# Side-chain swaps in a minibinder against a bacterial DUF1018 protein

A phenylalanine at the start of a target helix, flanked by arginines, is the most distinctive residue of this site on a bacterial DUF1018 domain-containing protein. The site also includes a hydrophobic patch bordered by lysines and glutamates. The binder is a 63-residue minibinder with three helices. All structures here are computed, and every effect on binding comes from a prediction model's assessment of the interface, not from measurement.

Target: MLDHKKLAVIHIVKKELKISEQEYRDTLEKISGVRSAKDLDNSDFQRLMRYFAKSGHYRASREGITFRQRMYIKHLLQDLAWDATHYTNFLKKYYKISETEALSKKEAGKVIESLKHILAGRK

Starting binder: EDFWDVMDEFLDVDDEEIEEKYEKTVKKLEKVVRQSKEDEEIEELFEIFSKAMFEIVEYFKKQ

The predicted pose of the binder on its target:
Amino acid sequence: MLDHKKLAVIHIVKKELKISEQEYRDTLEKISGVRSAKDLDNSDFQRLMRYFAKSGHYRASREGITFRQRMYIKHLLQDLAWDATHYTNFLKKYYKISETEALSKKEAGKVIESLKHILAGRK
Amino acid sequence: EDFWDVMDEFLDVDDEEIEEKYEKTVKKLEKVVRQSKEDEEIEELFEIFSKAMFEIVEYFKKQ
Repeated sequence: MLDHKKLAVIHIVKKELKISEQEYRDTLEKISGVRSAKDLDNSDFQRLMRYFAKSGHYRASREGITFRQRMYIKHLLQDLAWDATHYTNFLKKYYKISETEALSKKEAGKVIESLKHILAGRK
Repeated sequence: EDFWDVMDEFLDVDDEEIEEKYEKTVKKLEKVVRQSKEDEEIEELFEIFSKAMFEIVEYFKKQ
């Protein structure tokens, strides 16, 4: 029987990927022979997460900024102590946009490298 | 240390310690992803799991 946090992970990911209840139940049965997540063992949990990764890969193949990149930028801005105005001015100056969500995956990578370089210069 | 070992460490943490563990876990997973050198499955697992970890941490911060 899976622990509480693993059940929470499954429900969060299912919601994020917008997987229908029917597809979810059918997938559980195919992977593990059960129709409820609480009846999974740890190896079945890993197989389910790999299934979600395959589905997320398809839905995440768009060219926009990833969640991982947004989180990395957030942490760099905290380390730099930049407020929202400073960051917005940086985006407008170098990328002609006003919000992080408008960055492409490639552009977000360049933003991350720029912020890392600026932070390293403060040593 | 592989992706699943790191994830299990995070998920075993007491609710009170989860925010502190989150930052360390993300750094460990970033290292695993870099060492996988463009393994698309590992990258997508990291994307999905990092979203889930963030949601879990935010839930407990609001308690």

At the start, binder helix 3 lies along target V9, I12, V13, M49, A53 and F67, while helix 1 meets target K5, K6, F45 and R50. Each variant is made from and compared with the baseline, the highest-ranked design up to that point.

## V13T

V13T is expected to help and becomes the baseline. Binder position 13 sits in the loop after helix 1, and with either residue its backbone hydrogen-bonds to target K5. Elsewhere, binder E30 gains a salt bridge to target R70 and contact with M71, while binder K51 loses its salt bridge to target E16. Threonine is a polar near-match for valine and may suit the loop better, but the local contacts do not explain the gain.

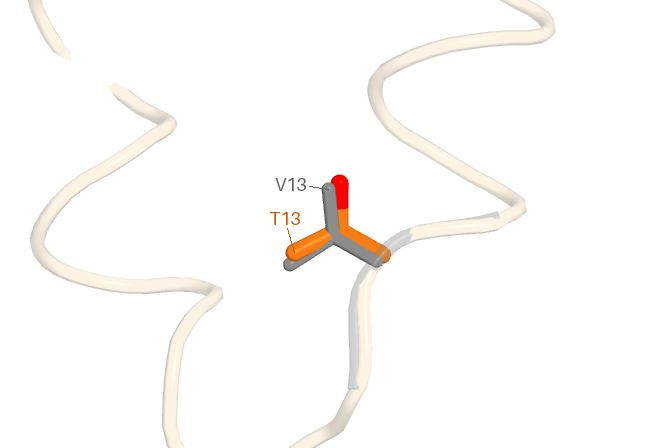
The V13T swap, with the old side chain in gray and the new in orange; target residues, blue in the close-ups, are too distant to be drawn here. Only one of the repeated predictions is pictured each time, with dashes for its possible hydrogen bonds; the text follows the consensus of the predictions, so the two can differ.

## F46D

F46D produces a large predicted loss and is discarded. In helix 3, binder F46 rests against target F67 and R70; with aspartate, the model cannot place the binder reliably. A carboxylate could in principle pair with the arginine, but the position probably needs a broad nonpolar surface against the neighbouring ring.

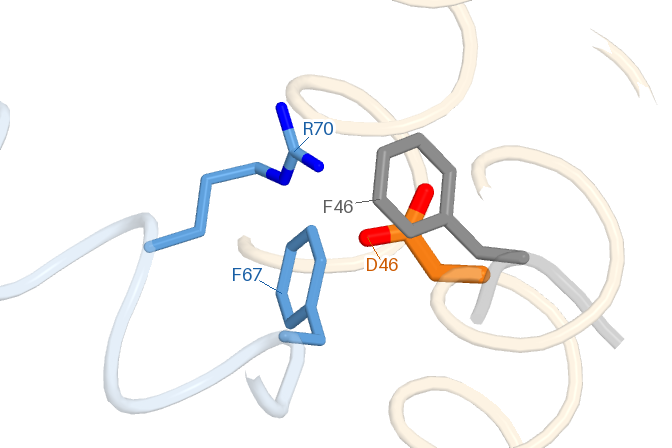
F46D overlaid on the earlier design's pose, with target F67 and R70.

## Y22I

The Y22I variant scores below the baseline and is dropped. Binder Y22, in helix 2, lies against target E101 and hydrogen-bonds to it, whereas isoleucine makes no consistent target contact. Binder E30 also loses its salt bridges to target R70 and K74, although others form elsewhere. The loss plausibly reflects isoleucine's shorter reach and lack of a hydroxyl.

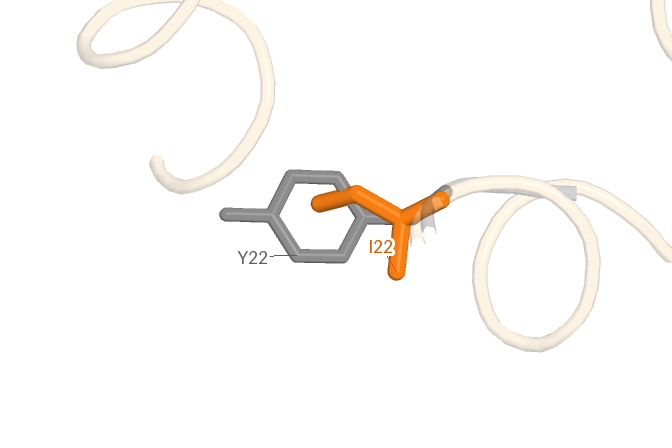
Y22I with the old binder overlaid on the new pose and no target residue near enough to draw.

## E40Q

E40Q leaves predicted binding about the same, so the baseline stands. Binder E40, in helix 3, forms a salt bridge with target R59, and the neutral glutamine leans on target H57 instead. That charge pair appears dispensable, or else new contacts elsewhere offset its loss.

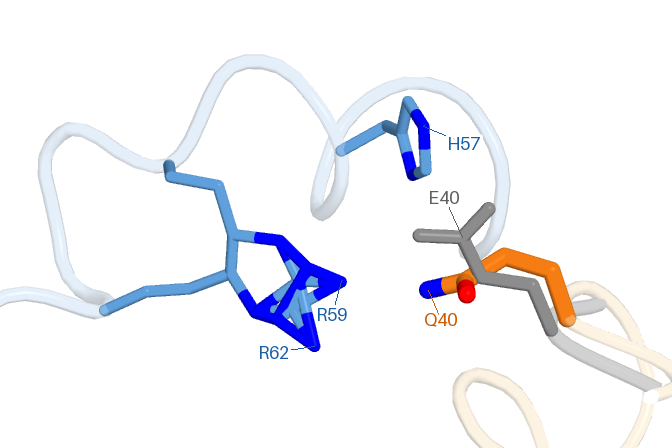
E40Q alongside target H57, R59 and R62.

## W4Q, V33M, E44Y and I48F

Together, W4Q, V33M, E44Y and I48F are predicted to weaken binding greatly, and none is kept. The variant has no dependable binding position. In the baseline, binder W4 covers target Q46, M49 and R50, and binder V33 touches target F67. Binder E44 pairs with target R62, and binder I48 fits among target V13, F52 and A53. Removing the tryptophan ring or crowding helix 3 with aromatics could each be responsible, but the effects cannot be separated.

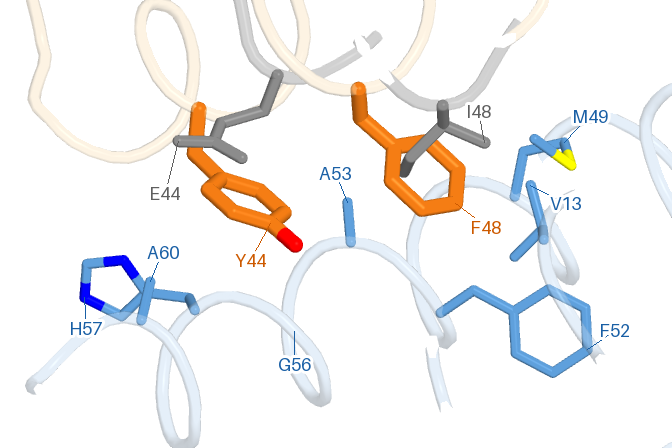
I48F and E44Y among target residues including V13, M49, F52, A53 and H57.

## L45V

L45V is expected to reduce affinity and is set aside. In helix 3, binder L45 spans target M49 and A53. Valine keeps M49 but trades A53 for R50, and the binder shifts, separating its E30 from target R70 and M71. The shorter, beta-branched side chain probably fills this hydrophobic patch less well, and new salt bridges to target R50 and K54 do not make up the difference.

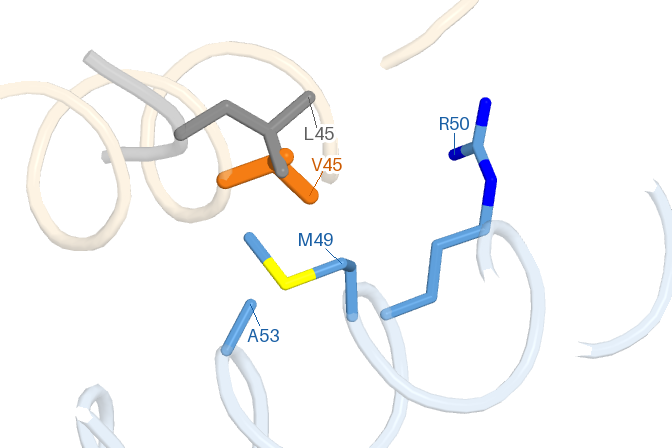
L45V beside target M49, R50 and A53.

## E47D

E47D gives a predicted gain and is carried forward. Like the glutamate, the aspartate in helix 3 contacts target T66 and F67 and hydrogen-bonds to the backbone of F67. It adds contact and a salt bridge with target R62, while binder E44 gains a salt bridge to target R59. The charge is unchanged, so the shorter side chain likely positions the carboxylate better against this target loop.

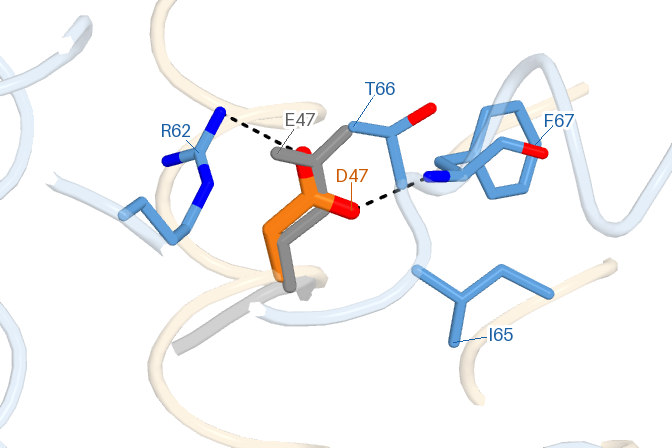
E47D with target R62, I65, T66 and F67.

## I56L

I56L is expected to hurt, leaving the baseline in place. Binder I56, in helix 3, only grazes target K5, A8, V9 and I12. Leucine settles against I12, but binder A52 loses its contact with that same residue. The swap may merely redistribute the packing, and the contacts offer no clear cause for the loss.

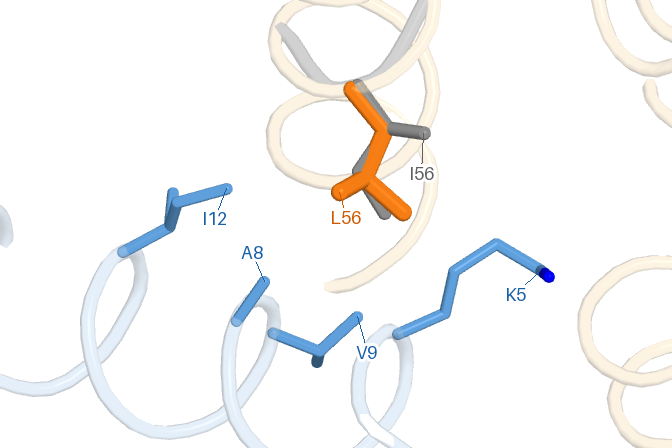
I56L near target K5, A8, V9 and I12.

## D8M, E44D, F46R and E55R

The combination of D8M, E44D, F46R and E55R scores far below the baseline and is rejected. Binder M8 exchanges a salt bridge to target K6 for nonpolar contact with K6 and F45. Binder D44 retains the salt bridges to target R59 and R62, but binder R46 no longer holds target F67 and R70. Binder R55 pairs with target E16 and E101 while approaching the like-charged R70, and the whole binder moves. Losing the ring at binder position 46 is a likely contributor, given F46D, though this variant does not isolate it.

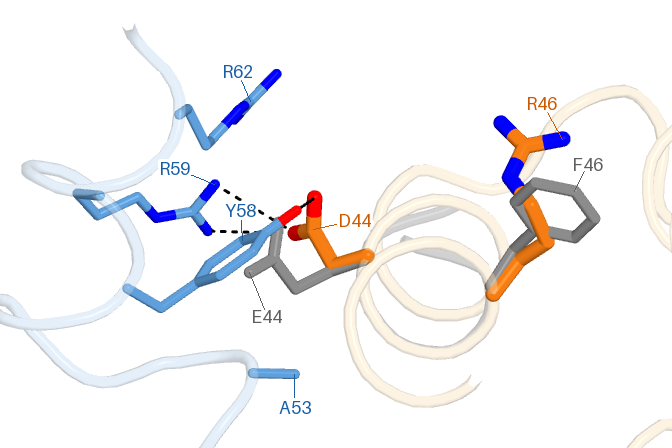
E44D and F46R with target A53, Y58, R59 and R62, the old binder overlaid on the new pose.

## F60Y

F60Y results in a predicted loss and is not adopted. Near the end of helix 3, either ring lies against target K5, and the added hydroxyl finds no partner on the target. Binder E40 loses its salt bridge to target R59, and binder D47 loses packing against target R62. These changes are remote from the swap, and the cause is unclear.

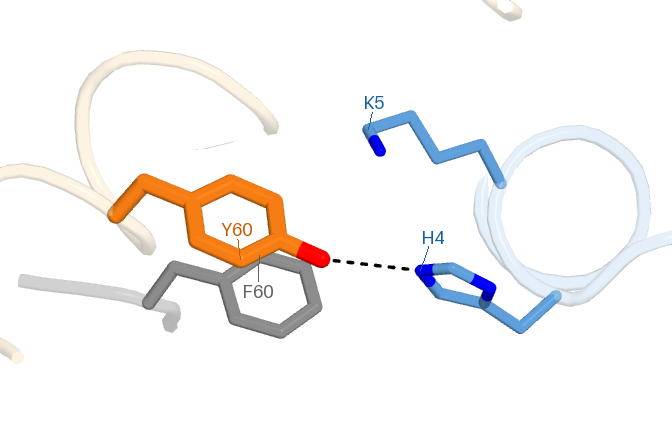
F60Y next to target H4 and K5.

## R34I, E41W, I56L and F60Y

Combined, R34I, E41W, I56L and F60Y are expected to enhance affinity, and all enter the baseline. In helix 2, R34I removes a positive charge close to target K74 and leaves light contact with target F67 and M71. In helix 3, E41W gives up salt bridges to target R50 and K54 and lays a ring across R50, A53 and K54, whose long basic side chains have nonpolar stems. Binder L56 contacts target I12, and binder Y60 now hydrogen-bonds to target H4.

I56L and F60Y each scored below the same baseline alone. The gain may therefore come from relieved repulsion, the tryptophan's coverage or cooperation among the swaps; no single one can be credited.

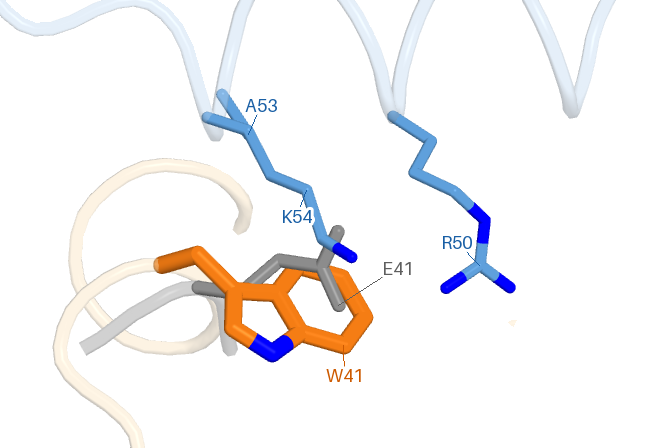
E41W with target R50, A53 and K54.

## E43L

E43L is predicted to weaken binding and is discarded. Binder E43, in helix 3, touches target F67 and R68 and forms a salt bridge with R68. Leucine retains only the F67 contact. Binder D47 also loses a backbone hydrogen bond to target R62, although it and binder E44 gain salt bridges there. The result suggests that pairing with R68 is worth more than extra hydrophobicity beside F67.

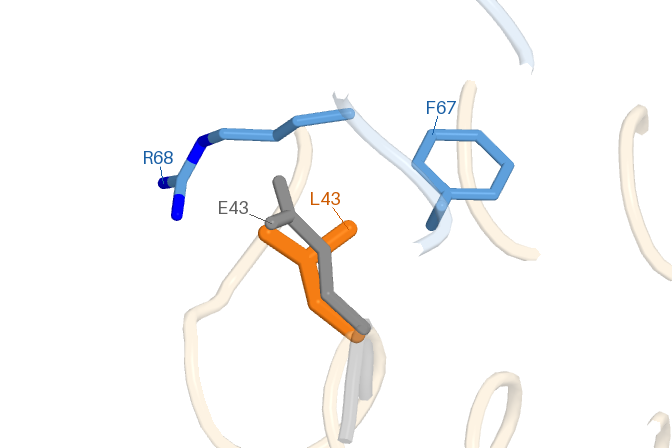
E43L beside target F67 and R68.

## W4H, E30L, F46V and E55Y

A large predicted loss follows W4H, E30L, F46V and E55Y, so the baseline is retained. The model finds no convincing arrangement of the complex. The swaps shrink binder W4 against target Q46, M49 and R50, and binder F46 against target F67 and R70. They also remove the charge through which binder E30 pairs with target R70 and K74, and put a ring where binder E55 meets target I12. Several supports change at once, so their shares of the loss are unknown.

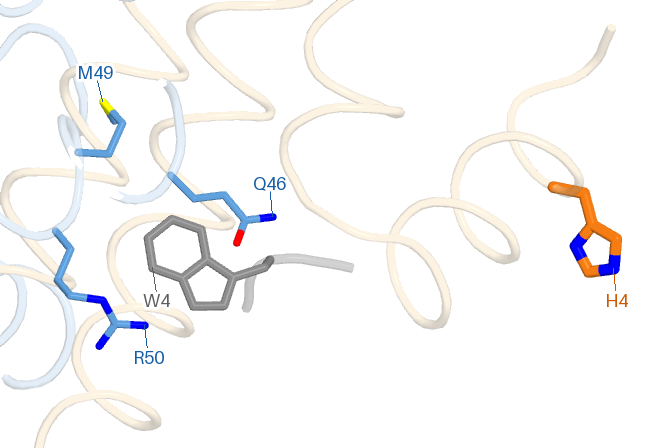
W4H overlaid on the earlier design's pose, with target Q46, M49 and R50.

## W41D, E44G, F54K and E55K

The set W41D, E44G, F54K and E55K is expected to hurt and is not kept. Binder D41 forms salt bridges with target R50 and K54 but gives up A53, and binder G44 only brushes target A53 and Y58. Binder K54 pairs with target E99, where phenylalanine covered E99, E101 and A102. Binder K55 adds a salt bridge to target E16, while binder S50 and K51 lose hydrogen bonds to target E101. Taken together, the new charge pairs seem a poor exchange for the lost packing, though glycine may also loosen helix 3.

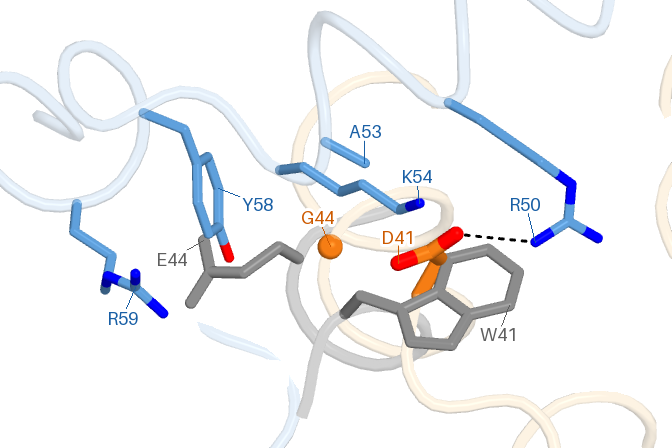
W41D and E44G with target R50, A53, K54, Y58 and R59.

## A52V

A52V is expected to reduce affinity sharply and is rejected. Both residues contact target V9 and I12 from helix 3. With valine, however, binder I48 loses target M49, binder I18 loses target K5, and binder D47 trades its backbone hydrogen bond to target R62 for a salt bridge. The helices probably meet so closely here that the extra methyl groups disturb the surrounding fit.

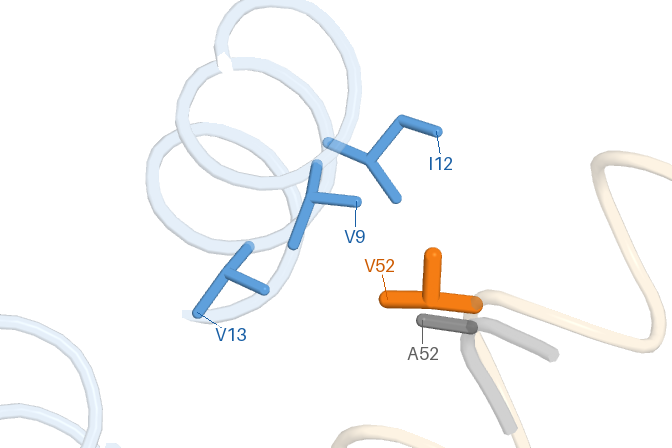
A52V facing target V9, I12 and V13.

## E43K

E43K scores below the baseline, which stays unchanged. Lysine keeps the contact with target F67 but replaces the salt bridge to target R68 with a like-charge approach. Binder D47 again loses its backbone hydrogen bond to target R62. Together with E43L, this points to a preference for an acid at binder position 43.

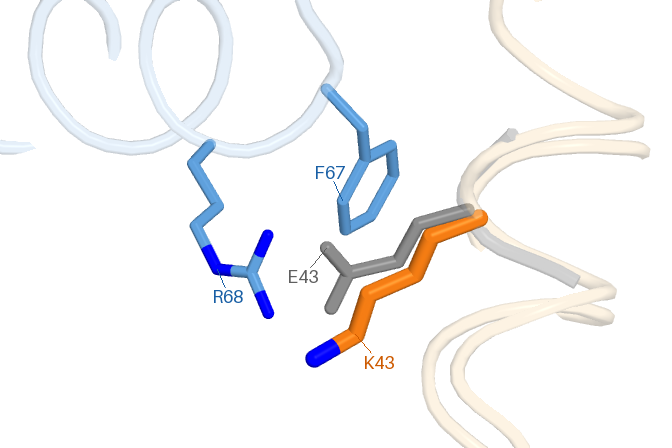
E43K beside target F67 and R68.

## Final design

The best design carries V13T, R34I, E41W, E47D, I56L and F60Y. It scores far above the starting binder, and its interface is predicted with confidence.

Final binder: EDFWDVMDEFLDTDDEEIEEKYEKTVKKLEKVVIQSKEDEWIEELFDIFSKAMFELVEYYKKQ

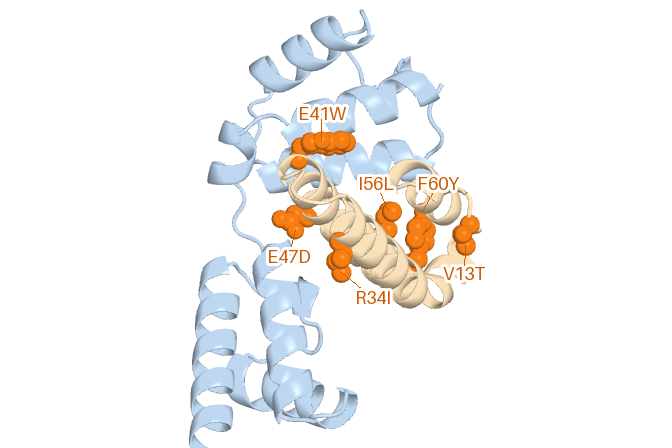
The final complex, with the target in pale blue, the binder in pale orange and side chains that differ from the start as orange spheres.

## What the target wants from a binder

The predictions favor a closely fitted helix 3, with phenylalanine at binder position 46 against target F67 and R70, leucine at 45 over target M49 and A53, and a small alanine at 52 against target V9 and I12. Binder W4, W41, I48 and F54 extend this packing, although they were changed only in combinations.

Beside the target's basic residues, the predictions favor well-placed acids: glutamate at binder position 43 for target R68, and aspartate at 47 for target R62 and the F67 backbone. Binder E30 bridges target R70 and K74 but was never swapped alone. Threonine is preferred to valine at binder position 13, and tyrosine to isoleucine at 22, although that tyrosine's contact with target E101 is absent from the final model.

The swaps to avoid are those that remove the ring at binder position 46, enlarge 52, shorten 45 or remove the acid at 43. Extra salt bridges alone do not ensure a predicted gain, and leucine at 56 and tyrosine at 60 are supported only together and in company with R34I and E41W.